The target is a bacterial toxin, or possibly one domain of it. Its site combines a largely hydrophobic patch, formed by strands and loops, with helices rich in lysine and arginine.

Target sequence: MRFNWNNEKNEKLKKTRGISFEDIVIAAENGNILDILENKSKEYKNQVILAVKFKNYIYAVPTVITENEFFLKTIFPSRKLTAKYLN

Starting minibinder, 94 residues: NFLNALKELVKKDPEAGKKAVLDLIKNLFDSVPDPKGEKQFKKVAKEVERALEKAGGNAEKAIKEIEKIIERAERIAEQLRDEFLDQFLDKKNQ

A model of the two together, with the target as the first chain:
């Protein structure tokens, strides 16, 4: 299983949110993906949310799963997830 | 900080300031993983245009209104992201 993403989106994330998809790969390697949230409804069957700890905050990473790939769509900070996973 | 720099740009070069404000708003709503983000961006962009129009070249008036619009846009974007996340949280019986 590999990670992939849109490169233009990644550059925009670096500039506007100070986080990148490479940071997510590093977080995965370091055990900082705290949860994988699944929606079992028909509308988002192959999409999950990675709950990722980064700089003392939780970021949500909507991710499309296919046979061989985790495709990372975007990264956004979440006050709700931070309260849930970091207190 | 970035917001203060944005305000100063609106004072010095209103057209550049407008573009910078609209770029900020677009980036906020690009964080929403749902078509509702684009819809909200278009609505808020119109609010920015109207605030600049009503200010009539008065930079301080324009800046006050734009600051309020940005604060509201941040709350709306967060609300939309939370609504999206709720589809994943409620389904796990957690």
């Amino acid at each position: 299983m590999r990670f992939n993403w849109n490169n233009e989106k990644n550059e925009k994330l670096k500039k506007t949110r100070g986080i990148s998809f490479e940071d997510i790969v590093i977080a995965a390697e370091n055990g900082n993906i705290l949860d994988i949230l699944e929606n079992k409804s028909k509308e988002y069957k192959n999409q999950v949310i990675l709950a990722v700890k980064f700089k003392n905050y939780i970021y949500a990473v909507p991710t499309v799963i296919t046979e061989n790939e985790f495709f990372l769509k975007t990264i956004f900070p979440s006050r709700k997830l931070t309260a849930k996973y970091l207190n | 900080n970035f917001l203060n720099a944005l305000k100063e740009l609106v004072k010095k070069d209103p057209e550049a300031g407008k573009k910078a404000v609209l770029d900020l708003i677009k980036n906020l709503f690009d964080s929403v993983p749902d078509p509702k983000g684009e819809k909200q961006f278009k609505k808020v962009a119109k609010e920015v245009e109207r605030a600049l129009e009503k200010a009539g070249g008065n930079a301080e008036k324009a800046i006050k209104e734009i600051e309020k619009i940005i604060e509201r846009a941040e709350r709306i974007a967060e609300q939309l992201r939370d609504e999206f996340l709720d589809q994943f949280l409620d389904k796990k019986n957690q």

All structures and outcomes here come from structure prediction rather than measurement, and real binding may differ.

In the starting design, the binder's helix 4 lays Phe84, Leu85, Phe88 and Leu89 across a surface that includes target Leu37, Ile49, Pro62 and Phe76, while its helix 2 reaches target Lys12 and Thr16. Each candidate is made from the baseline, the best design up to that point. Target residues are labelled as such; all other residues and all mutations belong to the binder.

## Candidate 1

Per the model, binding after N27D and R81E moves downward from the starting baseline. Position 27 in helix 2 trades packing against target Thr16 for a salt bridge with target Lys9. Glu81, like the arginine it replaces, rests against target Phe76, but Pro33 loses contact with that ring. The new charge pair apparently does not repay the lost packing.

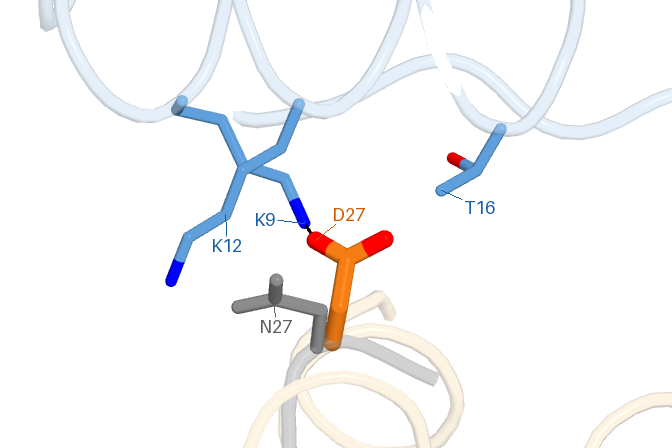
N27D near target Lys9, Lys12 and Thr16, with the old binder laid onto the new pose; old side chains are gray, new ones orange and target residues blue. Only one of the repeated predictions is pictured each time, with dashes for its possible hydrogen bonds; the discussion ignores those that don't recur across predictions.

## Candidate 2

In the E78I, L85G, K91L variant, the predicted bond with the target is far weaker than in the baseline. The binder can no longer be placed reliably. In the baseline, Glu78 pairs with target Arg79, Leu85 sits against target Ile49, Phe76 and Leu81, and loop residue Lys91 has no lasting contact. Removing the salt bridge and the leucine side chain could each contribute.

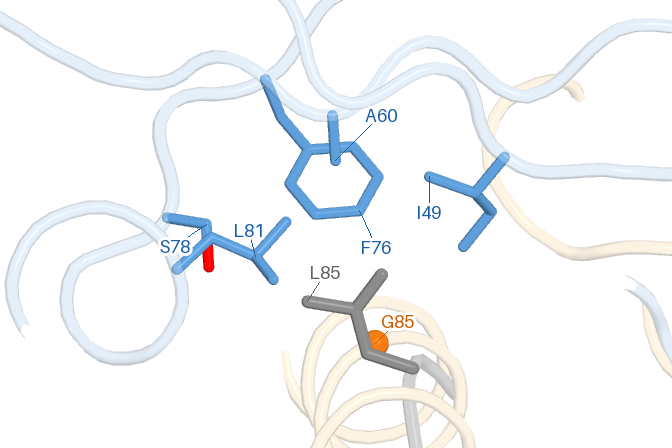
L85G with target Ile49, Ala60, Phe76, Ser78 and Leu81.

## Candidate 3

Consider N27V, L28T and R81H. Predicted affinity is raised, and this candidate becomes the baseline. Val27 lies against target Lys12 and Arg17 instead of target Thr16, Thr28 grazes target Arg17, and His81 keeps the contact with target Phe76, although Pro33 loses it. Phe2 and Asp23 also gain packing along the target's Lys12 to Thr16 stretch. Valine may suit the aliphatic stems of lysine and arginine, but its contribution is not isolated.

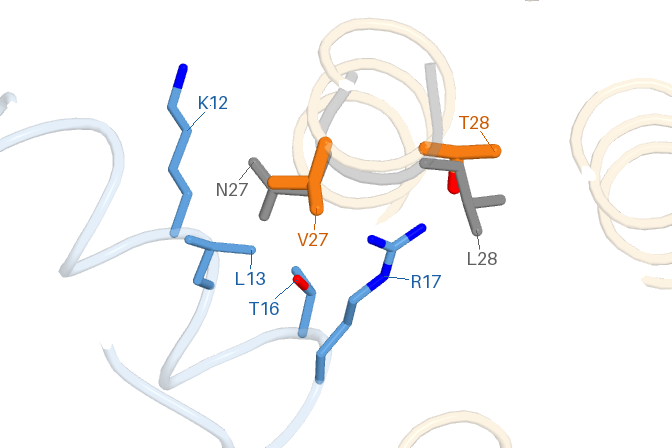
N27V and L28T near target Lys12, Leu13, Thr16 and Arg17, with the old binder laid onto the new pose.

## Candidate 4

After D30E and L85I, the binder is expected to hold the target more loosely than the baseline does. Glu30 preserves the salt bridge with target Lys9 that Asp30 makes in this baseline. Ile85 still meets target Phe76 and Leu81 but loses target Ile49, suggesting that a side chain branched nearer the backbone fits this patch less well.

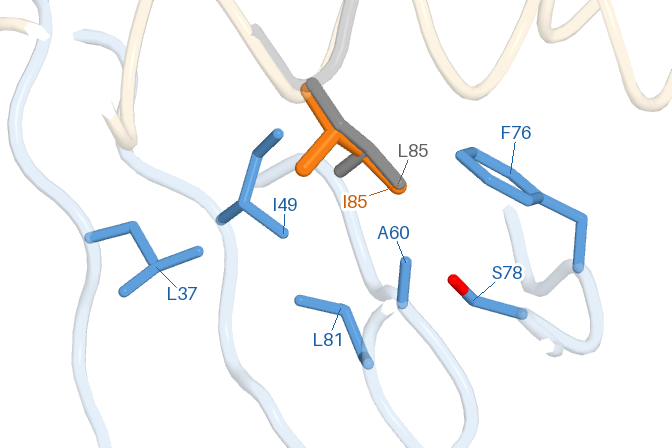
L85I with target Leu37, Ile49, Phe76 and Leu81.

## Candidate 5

With D86Y and L89Y, modelled binding moves sharply downward from the baseline, and no dependable bound arrangement emerges. Tyrosine cannot reproduce the salt bridge from Asp86 to target Lys80, and may be too bulky where Leu89 lies along target Lys80 and Lys84.

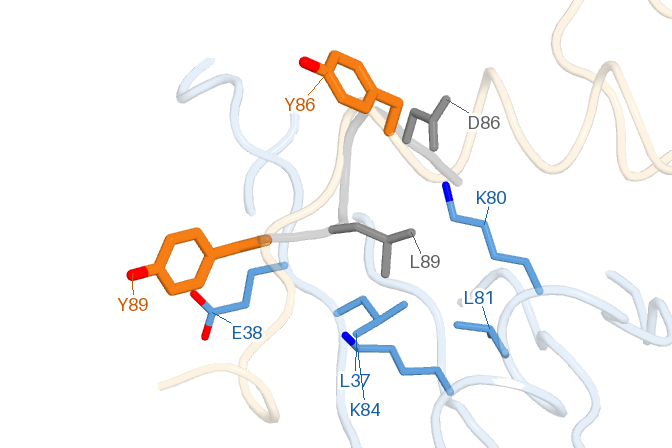
L89Y and D86Y with target Leu37, Glu38, Lys80, Leu81 and Lys84.

## Candidate 6

In the L85F, F88Y variant, the computed association is much weaker than in the baseline, and the binder's placement is uncertain. Baseline Phe88 nestles among target Leu37, Glu38, Asn39, Tyr44, Val48 and Ile49, one helical turn from Leu85. An added hydroxyl at 88 or a ring at 85 could crowd this region.

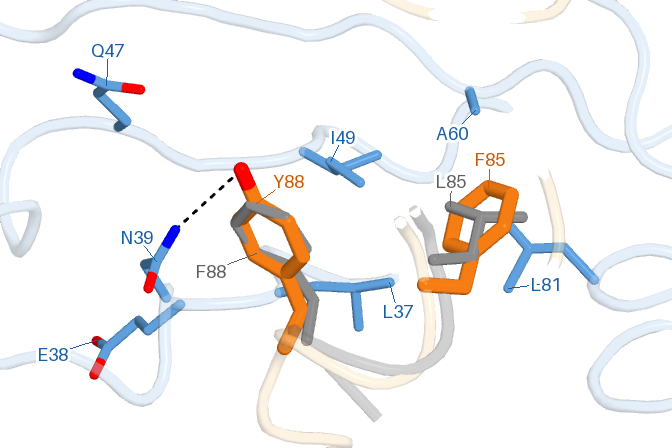
F88Y and L85F with target Leu37, Asn39, Ile49 and Leu81.

## Candidate 7

Consider F2Q, S31L and F88G. Relative to the baseline, predicted affinity is lowered. The binder shifts, and Gly88 offers a backbone hydrogen bond to target Lys40 in place of the ring's broad packing. Gln2 in helix 1 only brushes target Lys15. Loop residue Leu31 gains packing against target Lys9, Lys12, Leu13 and Arg17, which seems insufficient to offset the missing phenylalanines.

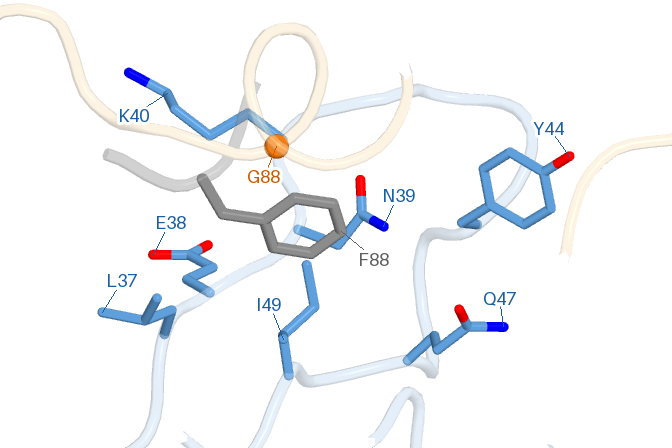
F88G with target Leu37, Asn39, Lys40, Tyr44 and Ile49.

## Candidate 8

After L24Y and L85F, the binder is predicted to hold on far more loosely than the baseline does, with no well-defined pose. Rings replace both Leu24, which contacts target Thr16, and Leu85 in the hydrophobic patch. L85F is shared with candidate 6, which points to a poor fit for phenylalanine, although neither candidate tests it alone.

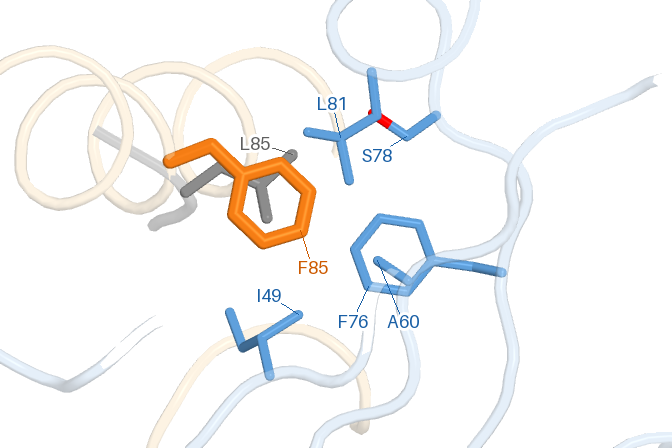
L85F with target Ile49, Ala60, Phe76, Ser78 and Leu81.

## Candidate 9

Per the model, binding after K19E and T28K moves downward from the baseline. Position 19 still has no persistent contact, and position 28 still only grazes target Arg17, so their own contacts do not explain the result. The cost may be indirect, since Asp23 in the same helix loses its packing and salt bridge with target Lys12.

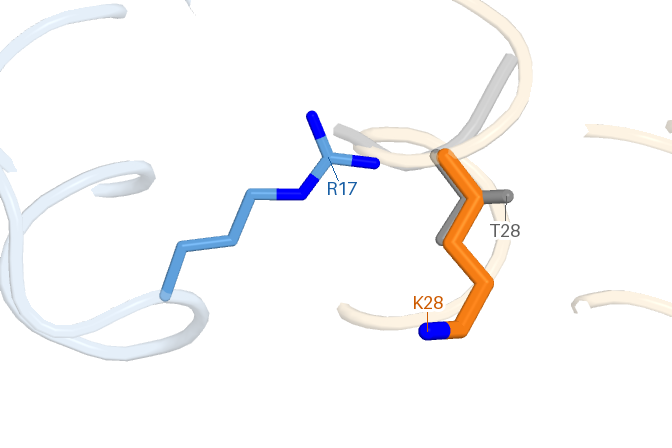
T28K with target Arg17.

## Candidate 10

In the V27W, D82W variant, the predicted bond is far weaker than in the baseline, and the model settles on no reliable complex. Tryptophan may be too large where Val27 meets target Lys12 and Arg17. At position 82, it also removes a negative charge beside target Lys80.

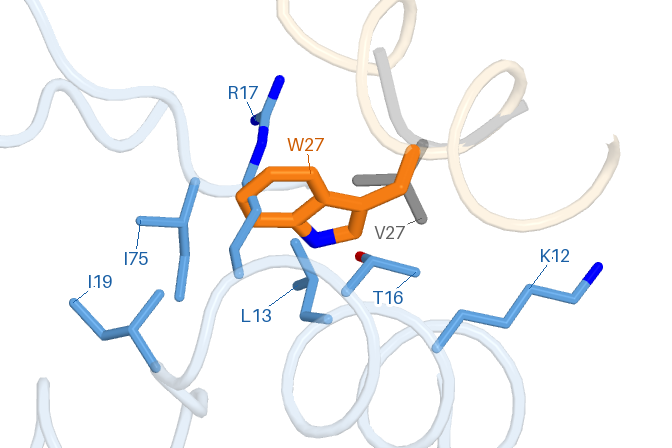
V27W near target Lys12, Leu13, Thr16 and Arg17, with the variant laid onto the earlier design's pose.

## Candidate 11

Consider A5R and A20L. Computed affinity is raised, and both mutations join the baseline. Neither alanine engages the target consistently, whereas Arg5 in helix 1 hydrogen-bonds to the backbone of target Lys15 and Leu20 in helix 2 leans against the same residue. Leu24 also gains contact with target Arg17, and Val27 with target Leu13. The longer side chains plausibly extend the interface enough to outweigh a close approach of like charges between Lys19 and target Lys15.

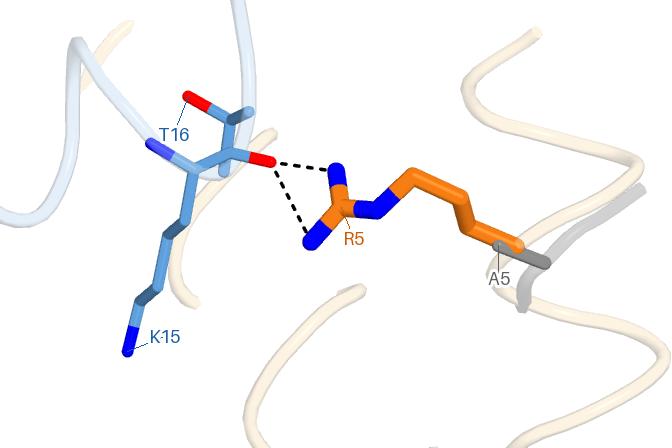
A5R with target Lys15 and Thr16.

## Candidate 12

After D30E, D86Y and F88K, the modelled hold on the target is much looser than the baseline's. Glu30 keeps the salt bridge to target Lys9, but Tyr86 rests against target Lys80 without pairing with its charge. Lys88 gives up the phenylalanine's pocket and only skims target Lys40. Phe84 and Leu85 lose packing too, suggesting that the hydrophobic face of helix 4 is partly unseated.

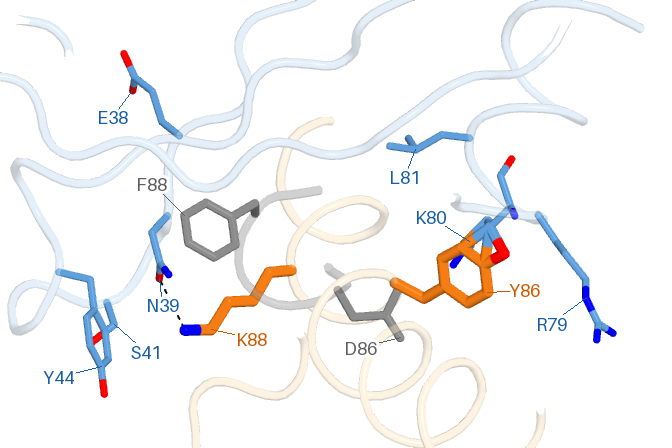
F88K and D86Y with target Glu38, Asn39, Tyr44, Arg79 and Lys80.

## Candidate 13

With V27A, H81L and F84L, predicted binding moves far below the baseline. The binder changes position, and Ala27 leaves target Lys12 and Leu13. The new leucine at 81 meets target Pro62 and Phe76, but Leu84 has no stable partner, and helix 1 loses its contacts with target Lys15 and Thr16. The smaller side chains at 27 and 84 may be unable to hold the original alignment.

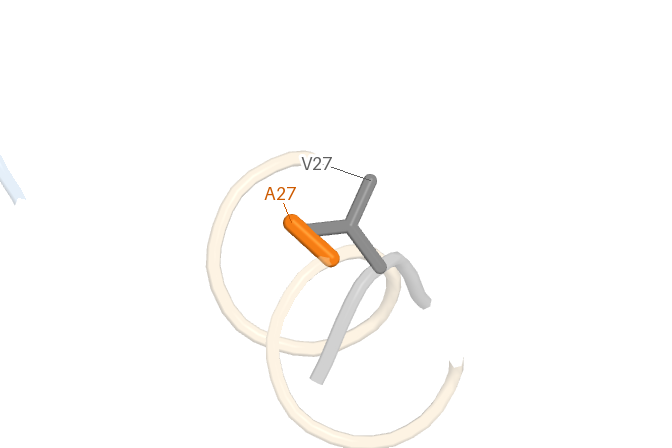
V27A, with the old binder laid onto the new pose and no target residue near enough to draw.

## Candidate 14

In the K26Y, F84Y, Q87K variant, the predicted bond is stronger than in the baseline, and all three mutations are carried forward. Tyr26 lies against target Lys12, which the former lysine hardly reaches. Tyr84 retains target Ile49 and Pro62 and adds target Phe76. Position 87 trades a backbone hydrogen bond with target Lys40 for one with target Asn39, and also packs against and hydrogen-bonds to target Tyr44. Each could help, and their effects cannot be separated.

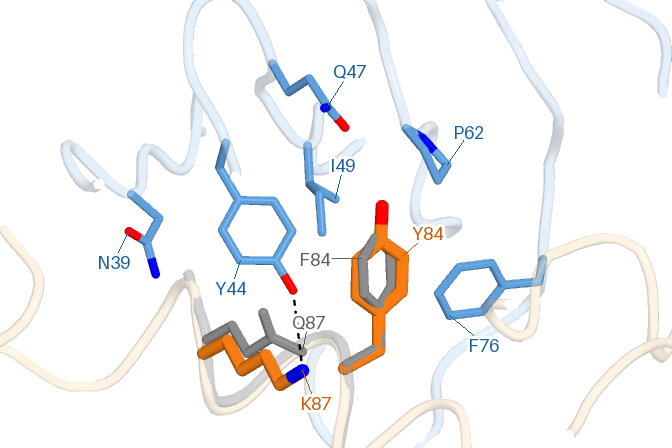
F84Y and Q87K with target Asn39, Tyr44, Ile49, Pro62 and Phe76.

## Candidate 15

Consider R5Y and F88L. Relative to the new baseline, expected affinity is lowered. Tyr5 loses the hydrogen bond to target Lys15. Leu88 keeps target Leu37, Asn39 and Ile49 but no longer reaches target Glu38, Tyr44 or Val48, and Tyr84 also loses packing. Leucine appears to have suitable chemistry for the pocket while filling only part of it.

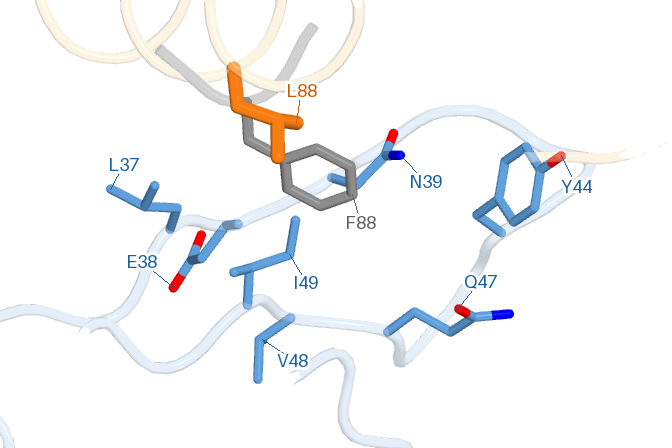
F88L with target Leu37, Glu38, Asn39, Tyr44, Val48 and Ile49.

## Candidate 16

After R5A, L20A and Y26K, the binder is predicted to grip far more loosely than the baseline does. These mutations restore the starting residues, none of which keeps a lasting contact. Asp23 also loses target Lys12, and Leu24 loses target Arg17. Because the sequence of helix 4 is unchanged, the result argues that the contacts from helices 1 and 2 collectively matter a great deal.

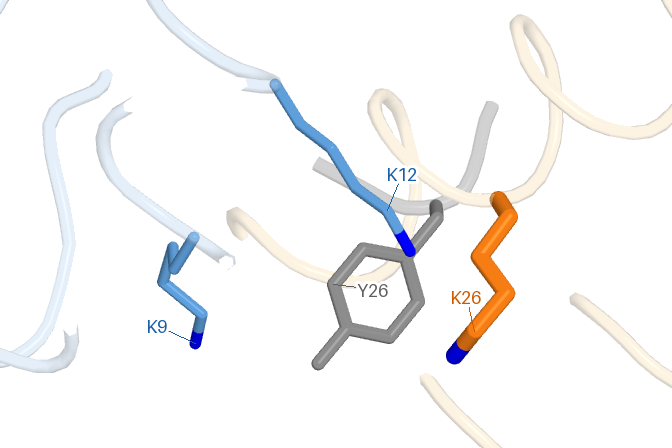
Y26K with target Lys9 and Lys12.

## Candidate 17

Per the model, binding after D23G, L24R and F88N drops steeply from the baseline, leaving no trustworthy pose. Glycine removes salt bridges to target Lys12 and Lys15 and may destabilize helix 2. Arginine adds positive charge where Leu24 meets target Arg17, and asparagine is a small, polar substitute for Phe88. Any of these could be costly.

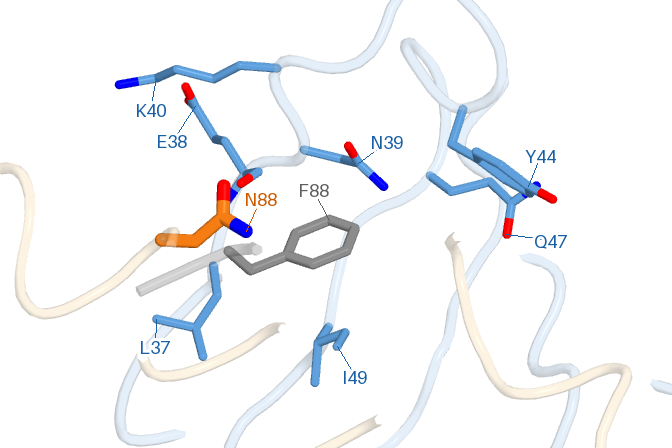
F88N with target Leu37, Asn39, Lys40, Tyr44 and Ile49.

## Candidate 18

In the L85Y, N93S variant, the computed bond is much weaker than in the baseline. Tyr85 contacts target Ile49 and Ala60 but loses target Phe76 and Leu81, while neighboring Tyr84 loses target Pro62 and Phe76, again suggesting that a ring fits poorly at 85. In the terminal loop, Ser93 gives up the asparagine's packing against target Asn39 and its backbone hydrogen bond with target Lys40.

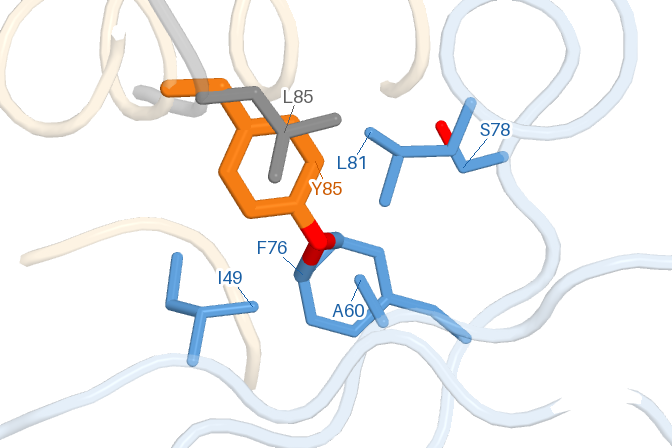
L85Y with target Ile49, Ala60, Phe76, Ser78 and Leu81.

## Final design

Candidate 14 is the best overall, with predicted binding far better than that of the starting design. It carries A5R, A20L, K26Y, N27V, L28T, R81H, F84Y and Q87K.

Final sequence: NFLNRLKELVKKDPEAGKKLVLDLIYVTFDSVPDPKGEKQFKKVAKEVERALEKAGGNAEKAIKEIEKIIERAERIAEQLHDEYLDKFLDKKNQ

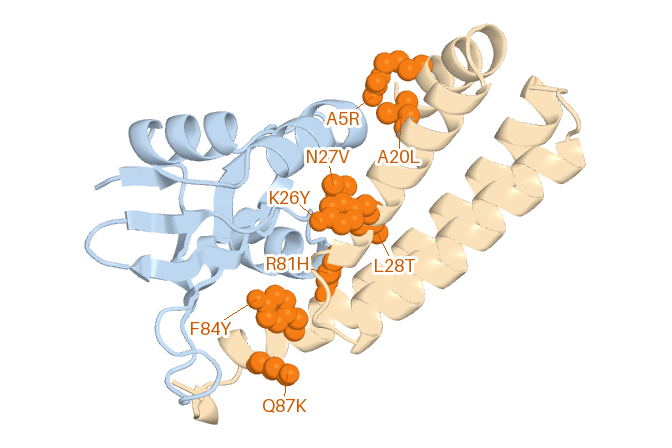
The whole final complex, with the target pale blue, the binder pale orange and side chains that differ from the start as orange spheres.

## What the target wants

The predictions favor a binder that covers both the hydrophobic patch and the basic helix running from target Lys9 to Arg17. Since every candidate combines mutations, preferences at single positions are inferences.

On helix 4, they favor leucine at 85 against target Ile49, Phe76 and Leu81, and phenylalanine at 88 among target Leu37, Tyr44 and Ile49. His81, Tyr84, Lys87 and Leu89 surround this pair, while acidic residues at 78 and 86 meet target Arg79 and Lys80.

Along the target's basic helix, they favor both pairing with the charges and packing against the side chains that carry them. Asp23 and Asp30 supply salt bridges, Leu20, Leu24, Tyr26 and a compact Val27 supply nonpolar surface, and Arg5 reaches the target backbone.

The predictions disfavor designs that put glycine, isoleucine or an aromatic ring at 85, replace Phe88 with a smaller or more polar residue, or trade the acids at 82 and 86 for bulky rings. They also weigh against stripping away the contacts at 5, 20 and 26, even when helix 4 is left intact.